Scientist: The target is bacterial spermidine N(1)-acetyltransferase: MINLLKKLTIKGKLVTLRPFTMEDLPFIEECLIDPEVNKFTGGTEDDFDKEVVKNWYATRNEQEDRLDLAIIDNRTNNPVGEVVLNLYNEELNSMNFRIMIGPTGRNRGFGTEATELLLHFIFEQTKLAQLTLSVFAFNPRAIHVYEKIGFKLESIDKNELQYEGKWIDSINMVLTKESWLQRMSGSADLL

The starting minibinder is: GLSREEVKEMTKALRPRRDELKAKVKALEAIDPNGEETKRTREQLSTVNMMLLALRLGGVQNAQ

Colleague: Every structure and effect here comes from computer prediction, not measurement.

Scientist: Binder Leu57 rests against the target's Leu32, Trp56 and Tyr57, while Gln61 and Asn62 hydrogen-bond around target Ser134. Does Leu57Tyr + Gln61Thr + Asn62His enhance binding?

Colleague: No, predicted binding is diminished. The binder shifts, its tyrosine leans toward target Arg98 and Met100, and positions 61 and 62 lose their hydrogen bonds. That loss may matter, but no mutation is isolated.

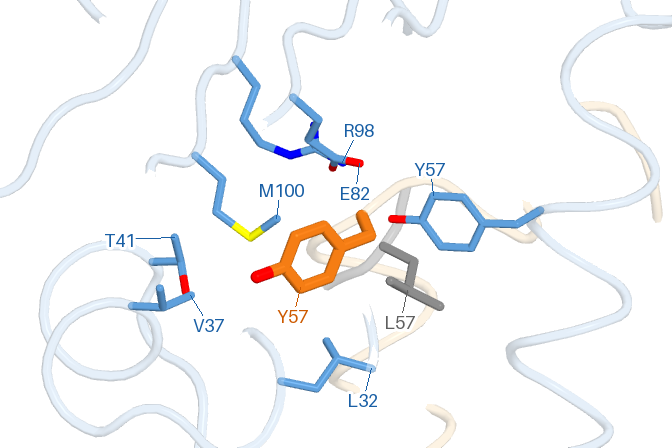
Leu57Tyr near target Leu32, Arg98 and Met100, with the old side chain gray, the new orange and target residues blue. Dashes in these pictures mark polar contacts in a single prediction; the text follows the consensus of the predictions, so the two can differ.

Scientist: Binder Asn49 grazes target Asp46 and Asp47, Leu57 has its hydrophobic contacts, and Ala63 pairs backbones with target Ile99 and Ile101. Would Asn49Leu + Leu57Asn + Ala63Val disrupt binding?

Colleague: Yes, modelled binding suffers. Leu49 reaches target Val52 and Val63 reaches Val145, but the backbone pairing disappears and polar Asn57 gives up leucine's packing. Either loss could contribute.

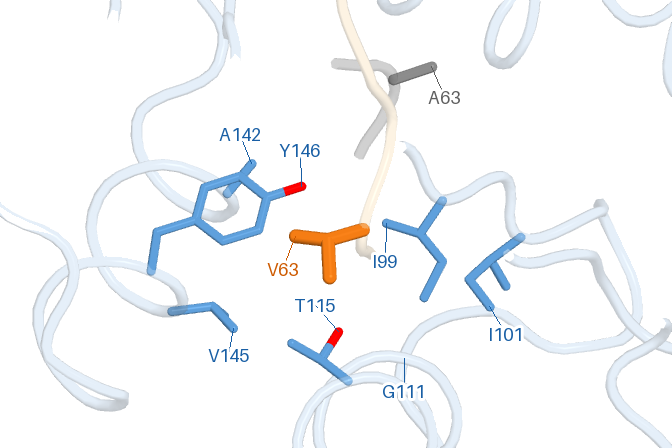
Ala63Val near target Ile99, Val145 and Tyr146, with the old binder overlaid on the new pose.

Scientist: Binder Leu53 touches target Val52, Gln61 lies against Phe136, and Ala63 against Phe40 and Met100. Does Leu53Lys + Gln61Thr + Ala63Ile weaken or strengthen the grip?

Colleague: It greatly weakens the predicted grip. No reliable arrangement emerges, so contacts cannot explain why.

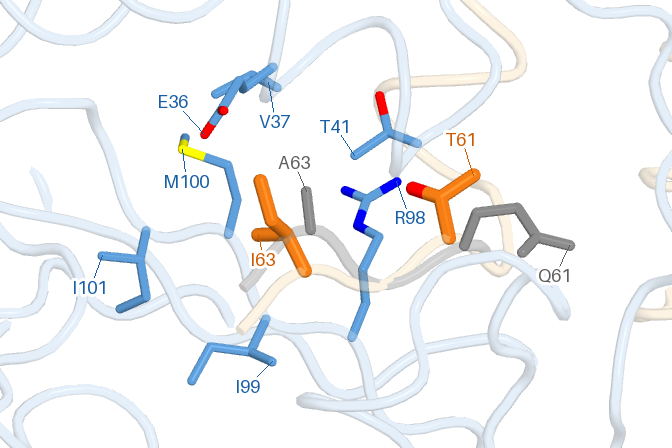
Gln61Thr and Ala63Ile near target Thr41, Ile99 and Met100.

Scientist: Binder Lys8 forms salt bridges with target Asp157 and Glu160, and hydrogen bonds with Ser134, Ser170 and Asn172. Would Lys8His be an upgrade?

Colleague: No, a predicted downgrade. Histidine holds on only to Glu160. Shorter and mostly neutral, it probably cannot replace a long, positive side chain in this acidic site.

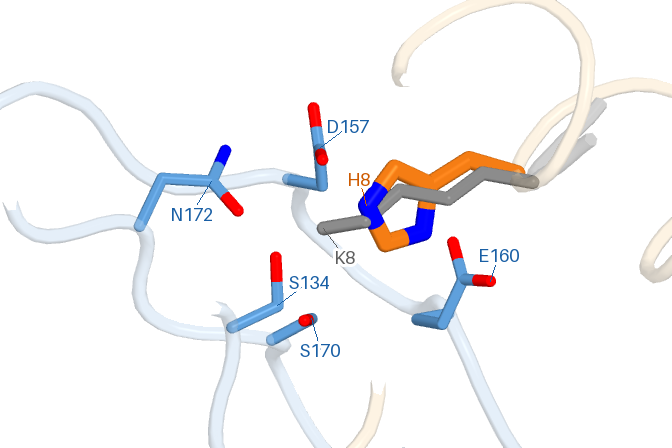
Lys8His near target Asp157, Glu160 and Ser170.

Scientist: Binder Lys12 meets target Asn159 and Glu160, Leu52 brushes Asp47, and Val60 touches Asn96 and Ser134. Is binding enhanced by Lys12Glu + Leu52Met + Val60Thr?

Colleague: No, it is sharply diminished in the prediction, with the binder's placement uncertain. Repulsion between Glu12 and target Glu160 is one possible cause.

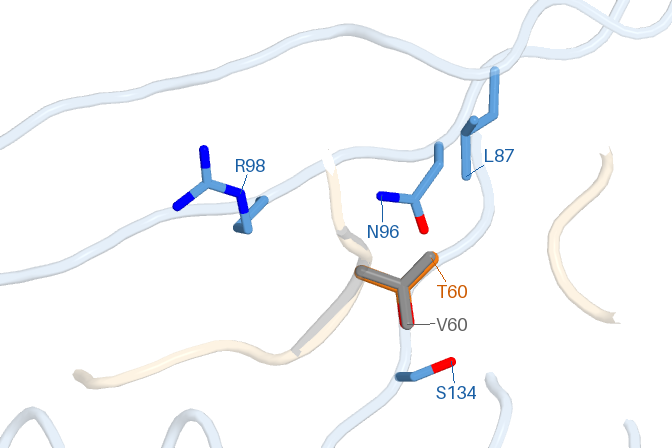
Val60Thr near target Asn96 and Ser134.

Scientist: Binder Ala54 only skims target Trp56. Would Ala54Ile disrupt binding?

Colleague: No, it enhances predicted binding and becomes the current lead. Isoleucine nestles against target Val52 and Trp56, probably covering hydrophobic surface that alanine leaves open.

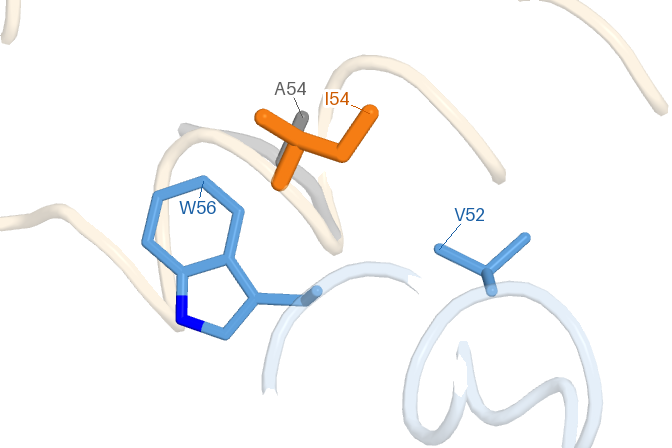
Ala54Ile beside target Val52 and Trp56.

Scientist: Binder Lys8 has its polar network, Arg56 bonds to target Asn38 and Asp47, and Gly59's backbone to Asn86 and Arg98. Does Lys8Asp + Arg56Lys + Gly59Asn tighten or loosen the grip?

Colleague: The computed grip is far looser, with no trustworthy structure. Asp8 would face acidic target residues, and position 59 may need glycine's flexibility, but these are guesses.

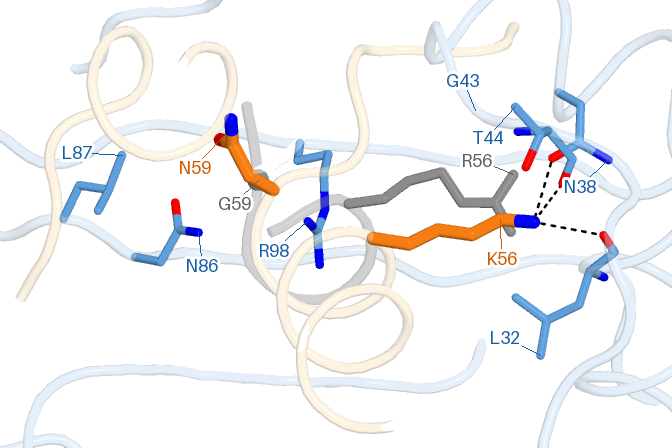
Arg56Lys and Gly59Asn near target Asn38, Asn86 and Arg98.

Scientist: Binder Lys12 bonds to target Asn159's backbone, Asn49 touches Asp47, and Gln64 bonds to Asn139 and Tyr146. Suppose someone swapped in Lys12His + Asn49Met + Gln64Leu. An upgrade?

Colleague: No, more of a wash in the prediction, so the current lead stands. His12 makes only faint contact, Met49 lies along target Asp46 and Asp47, and Leu64 settles among Ile99, Ala142, Val145 and Tyr146. New packing may offset lost hydrogen bonds.

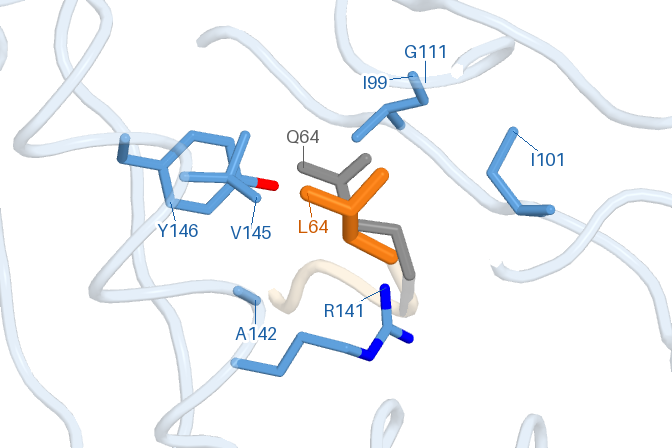
Gln64Leu among target Ile99, Ala142, Val145 and Tyr146.

Scientist: Binder Asn62 hydrogen-bonds to target Tyr146 and the backbone of Phe97, Ile99 and Ser134. Does Asn62Tyr enhance binding?

Colleague: No, modelled binding drops. Tyrosine moves toward target Thr41, Phe136 and Glu160, abandoning those bonds. A small amide seems to suit the original site better than a ring.

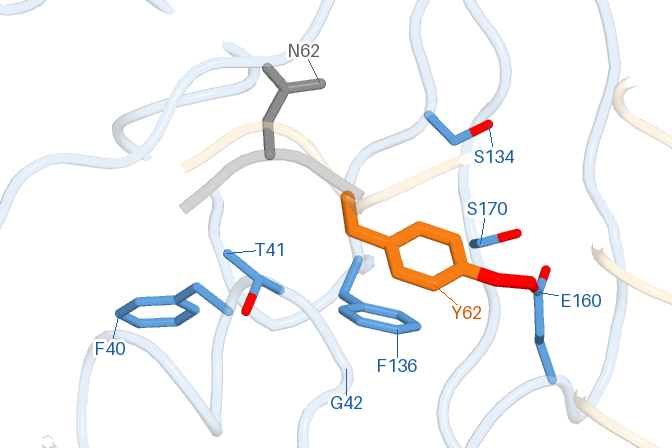
Asn62Tyr near target Thr41, Phe136 and Glu160.

Scientist: Binder Leu53 spans target Asp47, Phe48, Asp49, Val52 and Val53. Would Leu53Ala disrupt binding?

Colleague: No, predicted binding looks undisturbed, and the current lead stays. Alanine keeps only Asp47, while binder Arg18 gains a salt bridge there. Either that compensates or leucine's packing contributes little.

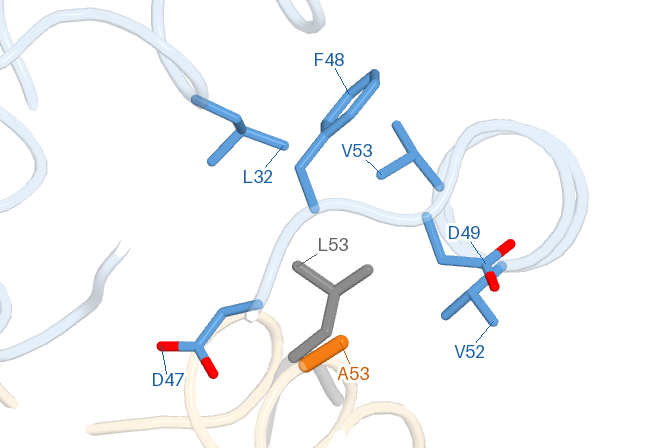
Leu53Ala near target Asp47, Phe48 and Val52.

Scientist: Binder Val7 touches target Leu87, Lys8 pairs with Asp157 and Glu160, and Gly59 bonds to Asn86 and Arg98. Does Val7Asp + Lys8Ser + Gly59Ile weaken or strengthen the grip?

Colleague: It is predicted to weaken it severely, leaving no dependable docking. Losing lysine's charge plausibly hurts, as the Lys8His round suggests, though the other mutations could too.

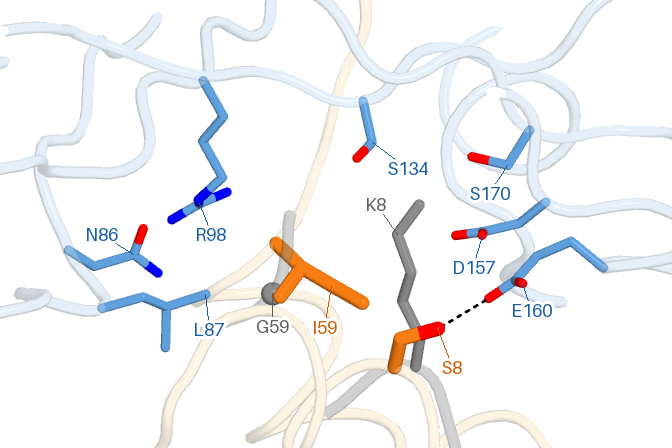
Lys8Ser and Gly59Ile near target Asn86, Asp157 and Glu160.

Scientist: Binder Gly58 offers just a backbone hydrogen bond to target Asn86. Would Gly58Glu be an upgrade?

Colleague: Yes, a predicted upgrade, joining Ala54Ile in the current lead. Glutamate keeps that bond, forms a salt bridge with target Arg66, bonds to Asn86 through its side chain and touches Leu87. Pairing with the positive charge likely helps.

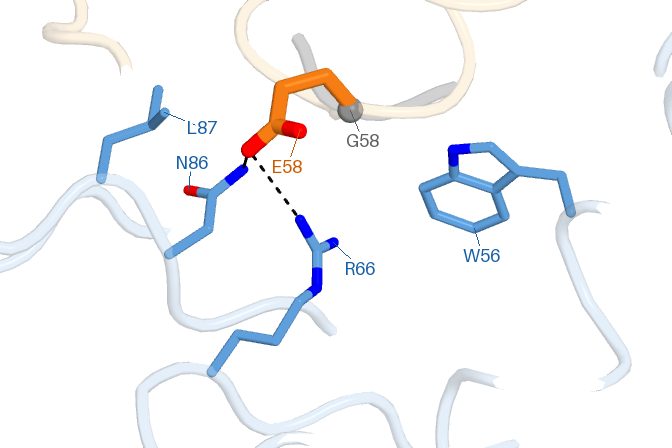
Gly58Glu beside target Arg66, Asn86 and Leu87.

Scientist: Binder Arg15 bonds to the backbone of target Gly42 and Glu160, Ile54 covers Val52 and Trp56, and Gln64 reaches Asn139 and Tyr146. Is binding enhanced by Arg15Ser + Ile54Val + Gln64Thr?

Colleague: No, computed binding is diminished. Ser15 makes no lasting contact, Val54 loses target Val52, and Thr64 retains only Ile99 and Ile101. Each is shorter, so lost reach is plausible, with the blame unassigned.

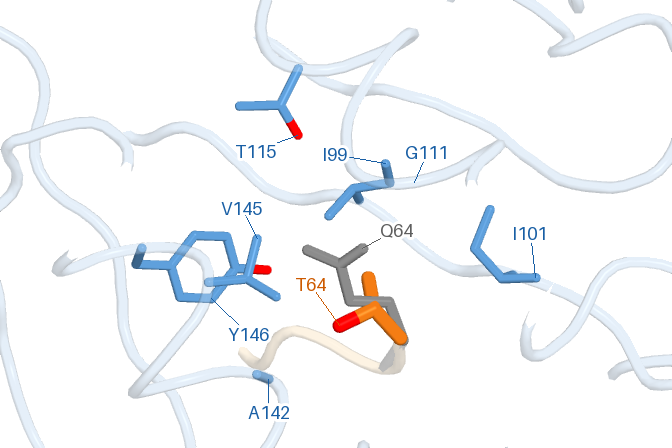
Gln64Thr near target Ile99, Ile101 and Tyr146.

Scientist: Binder Leu53 still lies against target Phe48, Val52 and Val53. Would Leu53Phe disrupt binding?

Colleague: Yes, predicted binding is badly disrupted. The ring reaches target Leu32, while binder Leu57 loses Leu32 and Val53, and Glu58 loses its backbone bond to Arg66. Since alanine is tolerated, extra bulk probably displaces the neighbours.

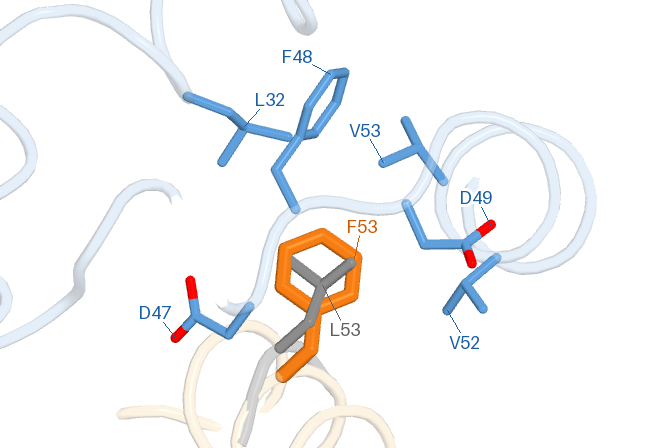
Leu53Phe near target Leu32, Phe48 and Val53.

Scientist: Binder Gln64 sits among target Ile99, Ile101 and Ala142, bonding to Asn139 and Tyr146. Does Gln64Asn weaken or strengthen the grip?

Colleague: Neither, the modelled grip is essentially unchanged, and the current lead holds. Asparagine keeps Ile99 and the Tyr146 bond, so glutamine's other contacts seem dispensable.

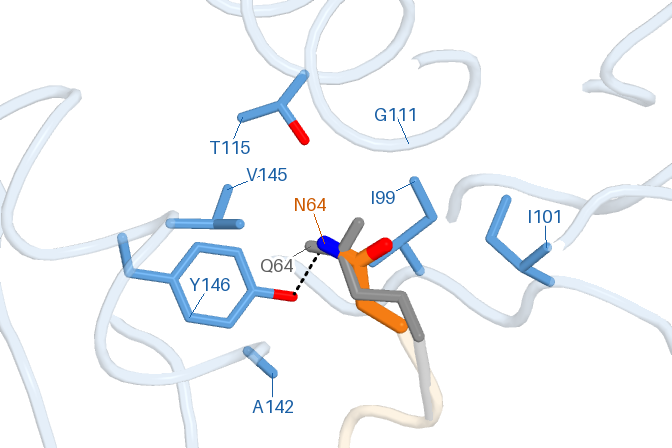
Gln64Asn near target Ile99 and Tyr146.

Scientist: Binder Asn49 touches target Asp47, Met50 touches Val52, and Gln61 lies against Thr41, Ser134 and Phe136, bonding to Ser170. Would Asn49Gln + Met50Lys + Gln61Glu be an upgrade?

Colleague: Yes, a predicted upgrade, and the current lead takes all three. Gln49 hydrogen-bonds to target Asp47 and Asp46's backbone, Lys50 keeps Val52, and Glu61 adds a bond to Val135's backbone. The new bonds may outweigh Glu61's closeness to negatively charged Glu160, but no single mutation can be credited.

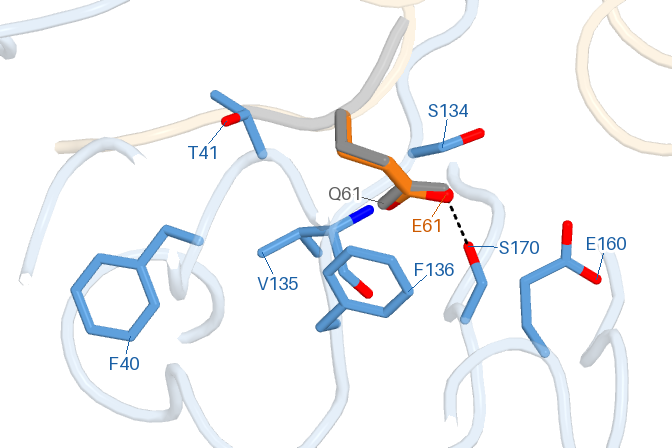
Gln61Glu near target Thr41, Val135, Phe136, Glu160 and Ser170.

Scientist: Which design is best overall?

Colleague: That one, carrying Asn49Gln + Met50Lys + Ala54Ile + Gly58Glu + Gln61Glu. Its interface is modelled confidently, and its predicted binding is far better than the starting design's: GLSREEVKEMTKALRPRRDELKAKVKALEAIDPNGEETKRTREQLSTVQKMLLILRLEGVENAQ

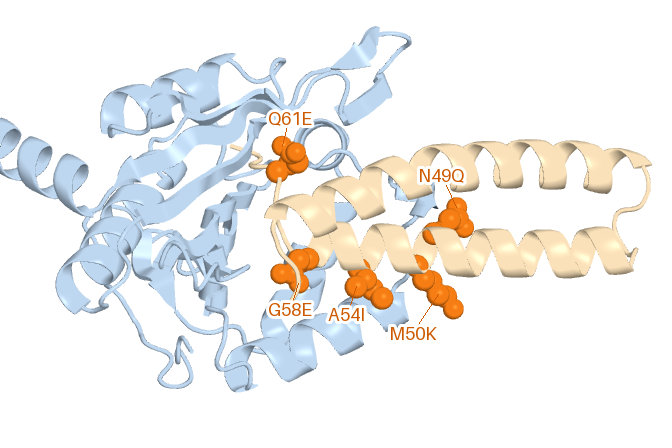
The final complex, with the target pale blue, the binder pale orange and the changed side chains as orange spheres.

Scientist: What does this target want from a binder?

Colleague: The predictions favor lysine at binder position 8, facing target Asp157 and Glu160, and glutamate at 58, facing Arg66. They favor isoleucine at 54 against target Val52 and Trp56, and a small amide at 62 to bond with the target's strands.

Less certainly, since these change only in combinations, they favor binder Arg15, Leu57 and the small residues Gly59 and Ala63, along with Gln49, Lys50 and Glu61. Position 64 accepts glutamine or asparagine, and 53 accepts leucine or alanine. The predictions argue against phenylalanine at 53, tyrosine at 62 and removing the positive charge at 8, and hint against acids at 8 or 12.